# Nanobody mutants against a Flavobacteriaceae DUF3244 domain

The binder covered a surface of β-strands on a DUF3244 domain-containing protein from a Flavobacteriaceae bacterium, where hydrophobic side chains lay among polar and charged ones. Nothing was tested at the bench: all structures and effects on binding were computed.

Target sequence: MKKLLLIGFIFFAVISSGFSKSGLTIPVNQTFILGELNAKNYSAEFANVSEFKVLITIQSKTSAQILNELELQPNQKIKLFISKDEIAYFKNDNEQVVKVSLDLNKGVEGMRYIKEK

Starting nanobody (VHH): QVQLQESGGGLVQPGGSLRLSCAASGRTSRFYDDGWFRQAPGKGREFVASITSDDGSTDYTDSVKGRFTISRDNAKNTMYLQMNNLKPEDTATYYCARSDFISNIPSESVYRHWGQGTQVTVSS

Backbone model:
């Protein structure tokens, strides 16, 4: 029995004078993937704007090595540089929806969700 | 990969001063926090001070505010901890650390790169 991979390319074409802001909603037991098809380095700010933690993982595309991992608590944010050879994962293992604010300095390709289990 | 090396530890009398240095080499990213942590005998490692790579914003644990100053020389890729009015309770192994992102989170869990530690002993 095959688990359905929910493939949703959400292109947030946000035009602004310096950066793009968008809201990411992660359903229960899902993981959001950022940059899977991306071919450019970018800068990002991730902010947890929900009441529950989100697990963030930065992984190498080529080696599958976990380069960084943290739990982003409510109201915490991080700012980082993400290589074109890296993927960011946002895992919701809570019993409620979580929301993450994404602030990207350019468009990033390869956004989708996957179901855990 | 970033390598960190501390220097400047030693023995000092109460009320004295020391300046710790942390030289960084290797990969440079423009978004990181530099931090100092310390571990006293029989205790966990605790946050002391941090400085962000973007605008140089600083943070300090309460027990060192007004006595310690963190700074960075970007040309030398070196950060410093100026420790004044040292007290016996400042006795610890001091570690420098660097994260891979700016967060201003005063927790060792967000720092991925660590130096080997330098001993500071405050005793008469």
């Amino acid at each position: 029995m095959k688990k359905l991979l929910l493939i949703g390319f959400i292109f947030f074409a946000v035009i602004s004078s310096g950066f793009s802001k968008s809201g990411l909603t992660i359903p229960v037991n899902q993981t959001f993937i950022l940059g899977e098809l991306n071919a450019k380095n970018y800068s990002a700010e991730f902010a947890n704007v929900s009441e529950f933690k989100v697990l963030i993982t930065i992984q190498s595309k080529t080696s599958a090595q976990i380069l960084n991992e943290l739990e982003l608590q409510p109201n915490q944010k991080i700012k980082l540089f993400i290589s074109k050879d890296e993927i960011a994962y946002f895992k919701n293992d809570n019993e409620q929806v979580v929301k993450v604010s994404l602030d990207l300095n350019k468009g990033v390709e390869g956004m989708r969700y996957i179901k855990e289990k | 990969q970033v390598q960190l090396q501390e220097s400047g530890g030693g023995l000092v009398q109460p009320g004295g001063s020391l300046r710790l240095s942390c030289a960084a080499s290797g990969r440079t990213s423009r978004f990181y926090d530099d931090g100092w942590f310390r571990q006293a005998p029989g205790k966990g490692r605790e946050f002391v001070a941090s400085i962000t790579s973007d605008d140089g914003s600083t943070d300090y644990t309460d027990s060192v505010k007004g006595r310690f100053t963190i700074s960075r020389d970007n040309a030398k890729n070196t950060m410093y901890l100026q420790m004044n009015n040292l007290k016996p309770e400042d006795t610890a192994t001091y570690y420098c650390a660097r994260s891979d992102f700016i967060s201003n989170i005063p927790s060792e869990s967000v720092y991925r790169h660590w130096g080997q530690g330098t001993q500071v002993t405050v005793s008469s």

Residues are numbered sequentially along each chain, not by an antibody scheme. At the start, the binder's Phe31 in CDR1 rested on target Ser43, Lys79, Leu80 and Phe81. In CDR3, Phe101 lay against target Asn68, Leu70, Ile78 and Leu80, Ile102 paired its backbone with target Lys79, and Ile105 leaned on target Gln76. The binder's Asp100 hydrogen-bonded to target Asn68, and its Arg112 to the backbone of target Ile66 and Leu67.

1. R30N brought no predicted change from the starting design and was not kept. In CDR1, Arg30 had only grazed target Ser43, and Asn30 found no lasting partner, while binder Ser29 settled against target Phe81. The arginine seemed to contribute little.

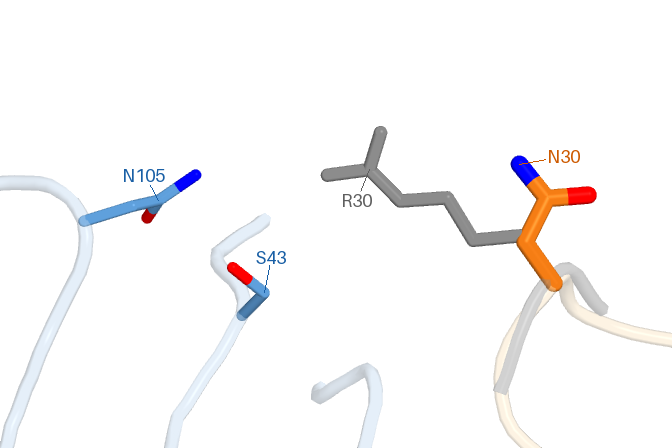
R30N near target Ser43 and Asn105, with the old side chain in gray, the new one in orange and target residues in blue. Only one of the repeated predictions is pictured each time, with dashes for its possible hydrogen bonds; the discussion ignores those that don't recur across predictions.

2. The F31L/I102V/R112S mutant's predicted affinity fell steeply, and it was discarded. It could not be placed reliably on the target. The mutations shrank the side chain covering target Lys79 to Phe81, trimmed the residue paired with Lys79 and removed the arginine that bonded to the target backbone. Their effects could not be separated.

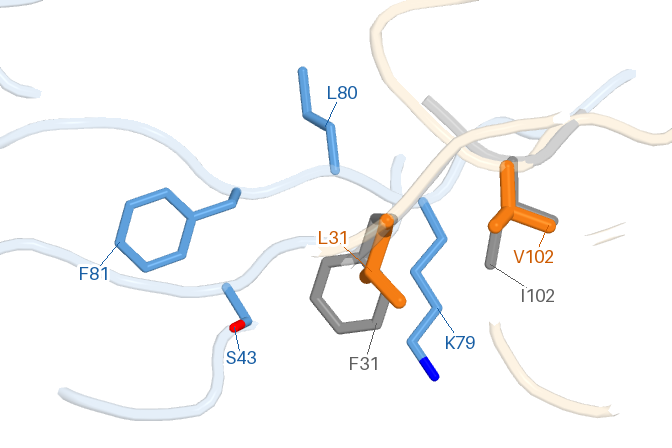
F31L and I102V laid onto the earlier design's pose, with target Ser43, Lys79, Leu80 and Phe81.

3. With N104S in place, the binder was predicted to outbind the starting design, and it became the best design so far. Asn104 in CDR3 had lacked a steady contact, whereas Ser104 lay against target Lys77 and bonded to its backbone through both main chain and side chain. Binder Asp54 in CDR2 gained a salt bridge to target Lys79, and Ser103 a hydrogen bond to target Gln76, although Asp100 lost its bond to target Asn68 and Arg112 its packing on target Leu67. The smaller residue probably let the loop run closer along the strand.

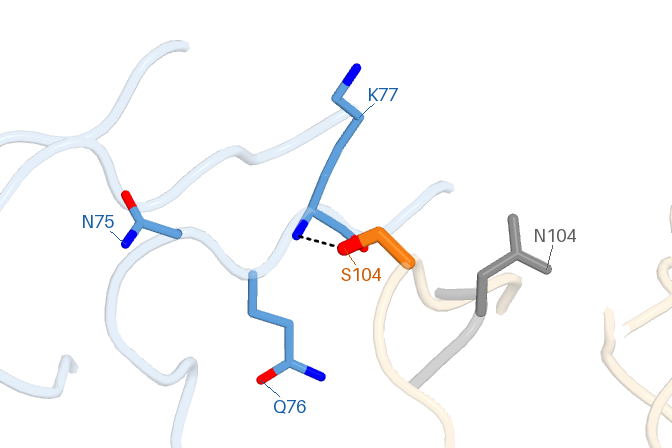
N104S beside target Asn75, Gln76 and Lys77, with the old binder laid onto the new pose.

4. F31V was a predicted step back from the best design so far and was dropped. Valine still met target Lys79, Leu80 and Phe81 but no longer reached Ser43. Covering less surface than the aromatic ring probably cost more than was recovered by a new bond from binder Arg112 to the backbone of target Glu69.

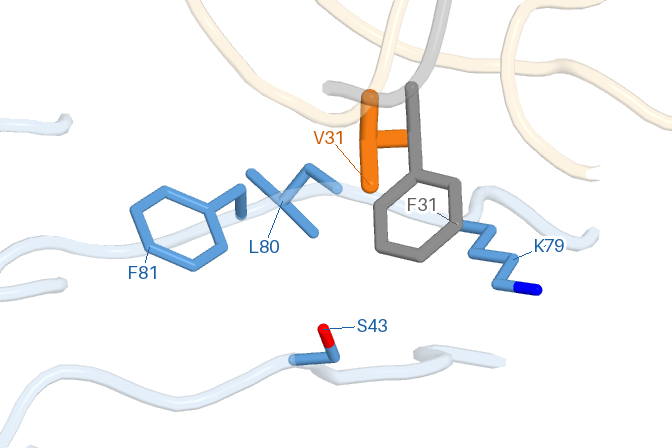
F31V against target Ser43, Lys79, Leu80 and Phe81.

5. The R112G mutant's computed affinity dropped sharply, so Arg112 stayed. The arginine had bonded to the backbone of target Leu67 and rested on Asn68, and without it no dependable complex emerged. Glycine offers no side chain for either role and may also have loosened CDR3.

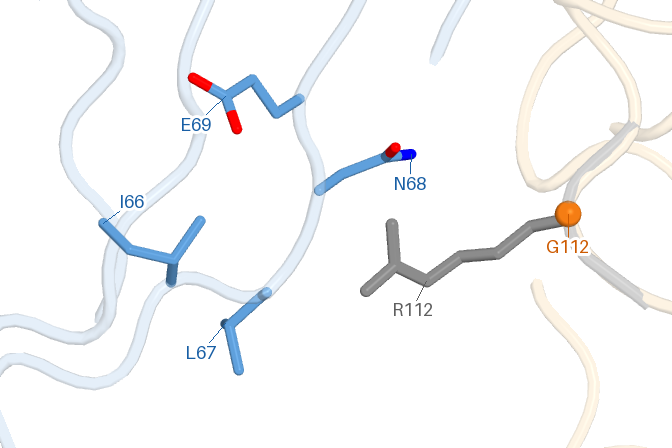
R112G laid onto the earlier design's pose, with target Ile66, Leu67, Asn68 and Glu69.

6. With T28S/R30N/F31V, the binder was expected to underperform the best design so far, and the set was rejected. Position 28 stayed clear of the target, position 30 gave up its contact with target Phe81 as binder Ser29 gained one, and Val31 again fell short of target Ser43. The result resembled that of F31V alone, suggesting the same cause.

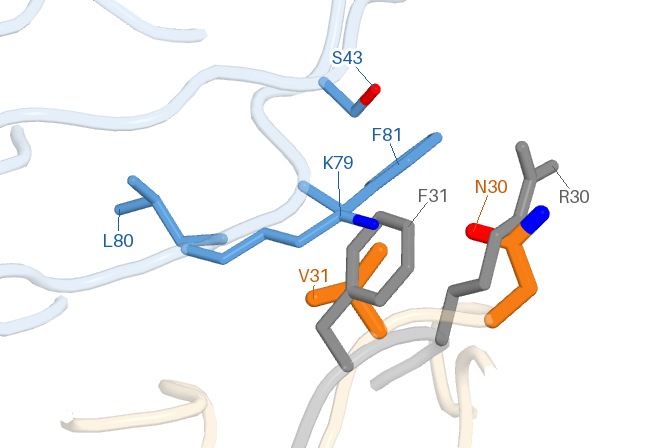
F31V and R30N with target Ser43, Lys79, Leu80 and Phe81.

7. R27N/F31V/V110L was a predicted improvement on the best design so far, and all three mutations were carried forward. Position 27 had no stable contact before or after, and Val31 still missed target Ser43. In CDR3, Val110 had merely brushed target Gln76, but the longer Leu110 packed against target Leu70. Binder Asp100 and Phe101 re-engaged target Asn68, while Ile102 stopped packing on target Lys79. Since F31V alone had been unfavorable, the new hydrophobic contact was a plausible source of the gain, though this mutant did not isolate it.

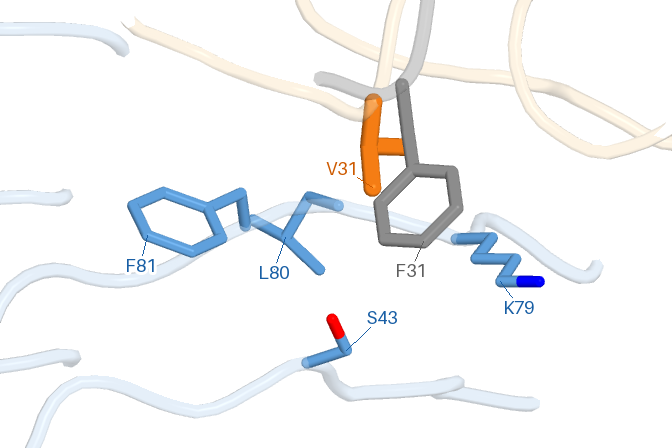
F31V with target Ser43, Lys79, Leu80 and Phe81.

8. The V31N mutant's modelled affinity decreased greatly, and Val31 was retained. Asparagine kept contact with target Lys79 and Leu80 and even bonded to the Leu80 backbone, but it lost Phe81. A hydrogen bond was apparently a poor exchange for nonpolar packing on this patch.

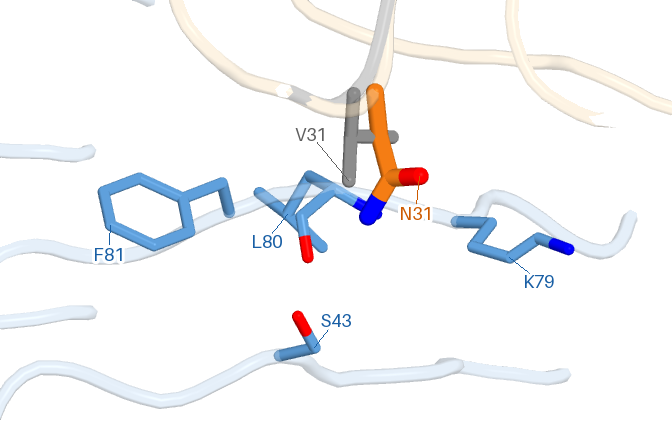
V31N facing target Ser43, Lys79, Leu80 and Phe81.

9. With T28S, the binder was predicted to roughly match the best design so far, which stayed unchanged. Neither threonine nor serine at this CDR1 position held on to the target, so losing a methyl group probably mattered little. Binder Ile102 regained its packing on target Lys79 without evident benefit.

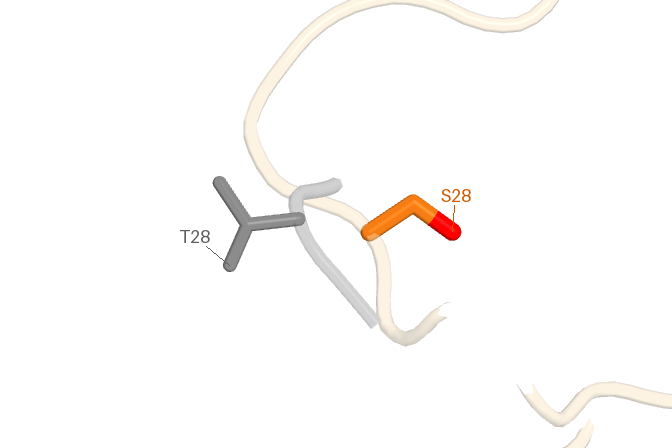
T28S, with no target residue close enough to be drawn.

10. V31A/S104E was a large predicted regression and was set aside. No trustworthy binding arrangement was found. Alanine left little to cover target Leu80 and Phe81, and glutamate put a longer, charged side chain where serine had fitted against the backbone of target Lys77. Either could have been responsible, and the nearby lysine's opposite charge did not rescue the pair.

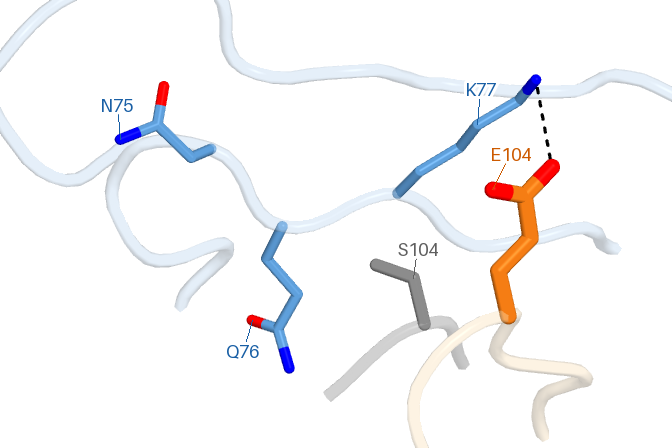
S104E beside target Asn75, Gln76 and Lys77.

11. The D100Q/S103A mutant's predicted affinity decreased, and it was not adopted. In CDR3, Asp100 had hydrogen-bonded to target Asn68 and Ser103 to target Gln76, whereas their replacements made only glancing contacts. Binder Arg112 traded its bond to target Asn68 for one to the Glu69 backbone, and the backbone of binder Ile105 bonded to target Gln76. The short polar side chains seemed the better fit, though their separate contributions were unknown.

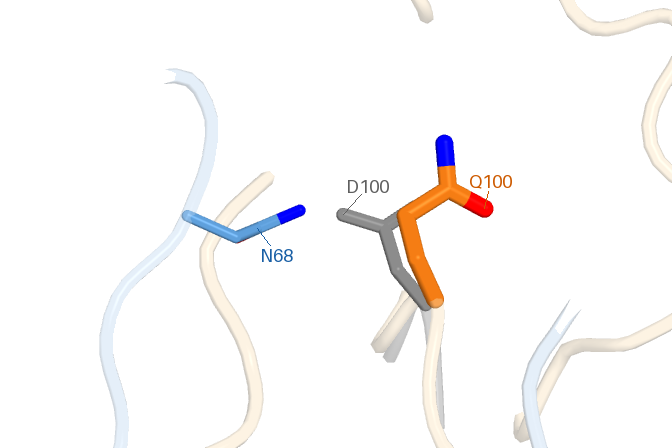
D100Q next to target Asn68.

12. With S29K/R30N, the binder was computed to outbind the best design so far and replaced it. Both CDR1 positions went from skimming target Phe81 to packing against it, and Lys29 formed a salt bridge with target Glu86. Lysine suits such a spot because its hydrocarbon stem can lie on a ring while its tip reaches an acid. R30N had been neutral in the starting design, which pointed toward Lys29, but S29K was not tried alone.

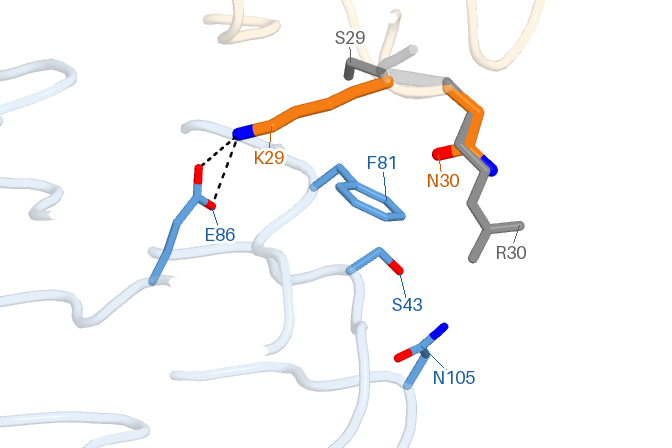
S29K and R30N with target Ser43, Phe81, Glu86 and Asn105.

13. L110V was a predicted regression, so Leu110 remained. The shorter valine lost target Leu70 and found nothing steady in its place. This reversion isolated one mutation from mutant 7 and supported the idea that leucine's extra reach had helped there.

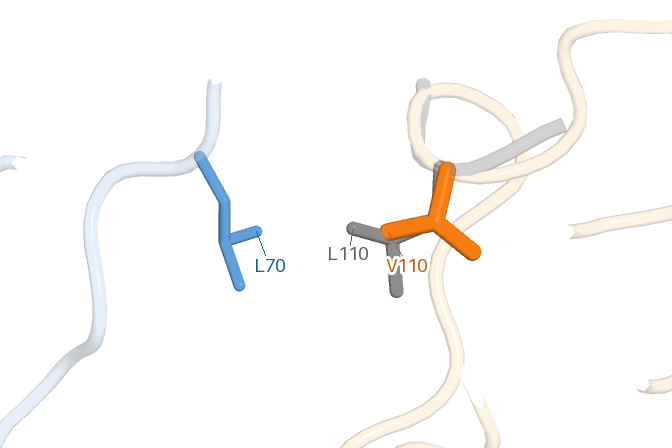
L110V opposite target Leu70.

14. The I105P mutant's predicted affinity increased, making it the best design so far. Ile105 in CDR3 had packed on target Gln76, while proline only lightly touched Asn75 and Gln76. Binder Ser104 also lost its packing and side-chain bond to target Lys77, keeping the backbone pairing. The contacts did not explain the gain, although proline may have stiffened the loop in a suitable shape.

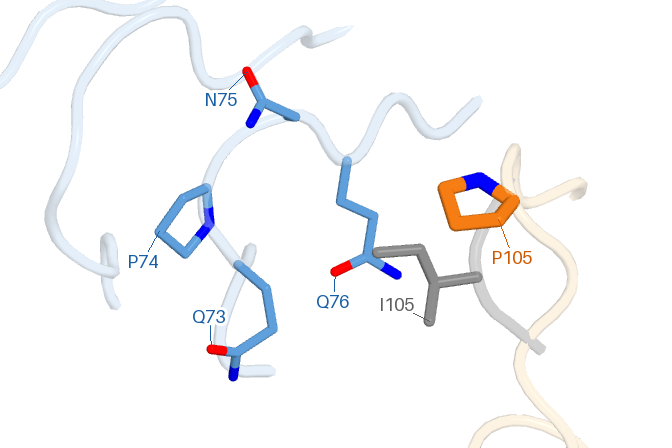
I105P near target Gln73, Pro74, Asn75 and Gln76.

15. With R112N, the binder was expected to bind less well than the best design so far, and the arginine was kept. Asparagine preserved the hydrogen bond to target Asn68 but lost the one to the Glu69 backbone. Together with R112G, this suggested that a polar side chain helped here and that arginine's length added more.

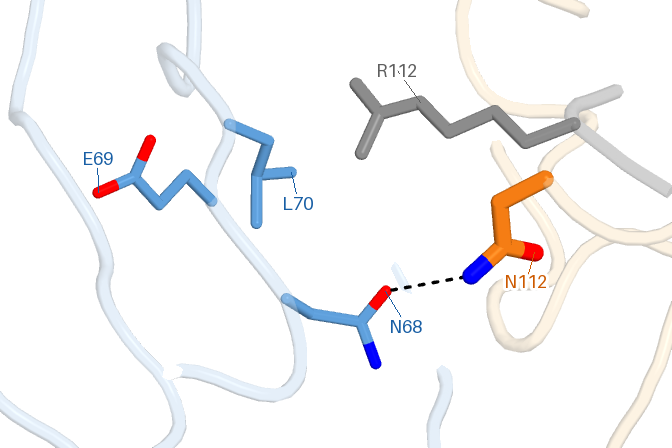
R112N with target Asn68, Glu69 and Leu70.

16. F101Y/I102K was a major predicted setback and was not kept. The mutant had no convincing position on the target. Tyrosine added a hydroxyl to the ring that had nestled among target Leu70, Ile78 and Leu80, and lysine put a positive charge on the residue paired with target Lys79. Burial of a polar group and charge repulsion were both possible causes.

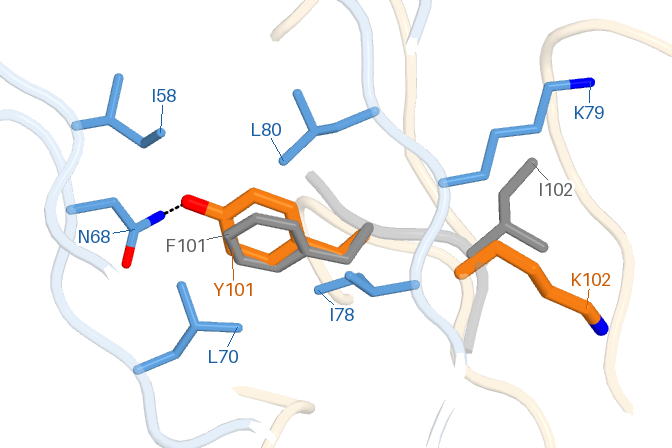
F101Y and I102K laid onto the earlier design's pose, with target Ile58, Asn68, Leu70, Ile78, Lys79 and Leu80.

The best design overall was mutant 14, carrying R27N/S29K/R30N/F31V/N104S/I105P/V110L. It had a confidently modelled interface and was predicted to bind far better than the start.

Final sequence: QVQLQESGGGLVQPGGSLRLSCAASGNTKNVYDDGWFRQAPGKGREFVASITSDDGSTDYTDSVKGRFTISRDNAKNTMYLQMNNLKPEDTATYYCARSDFISSPPSESLYRHWGQGTQVTVSS

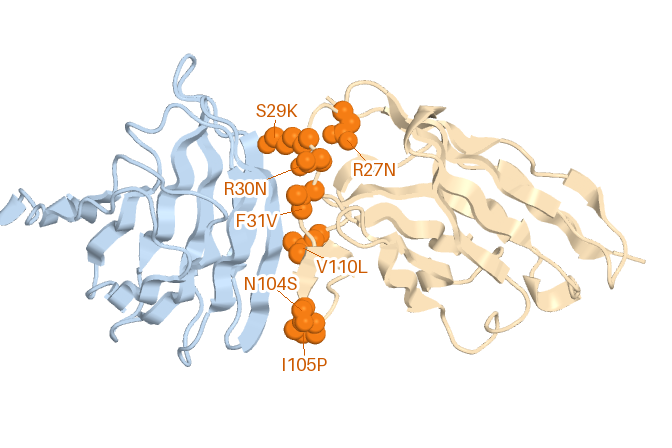
The final complex, with the target in pale blue, the binder in pale orange and side chains that differ from the start as orange spheres.

Against this target, the predictions favored a CDR3 whose backbone paired with target Lys77 and Lys79 through binder Ser104 and Ile102, with serine preferred to asparagine at 104 and proline to isoleucine at 105. The hydrophobic patch of target Leu70, Ile78, Leu80 and Phe81 called for nonpolar partners: Phe101, a leucine at 110, and valine or phenylalanine at 31, where phenylalanine did better in the direct comparison. Around that core, the favored design set binder Arg112 against target Asn68 and the Glu69 backbone, Asp100 against Asn68, Ser103 against Gln76, Asp54 against Lys79 and Lys29 against Glu86.

The predictions argued against asparagine at binder position 31 and against shortening Leu110 or Arg112. Charged residues at 102 or 104, tyrosine at 101 and removal of the Asp100 and Ser103 hydrogen bonds also looked unfavorable, though these were tried only in combination.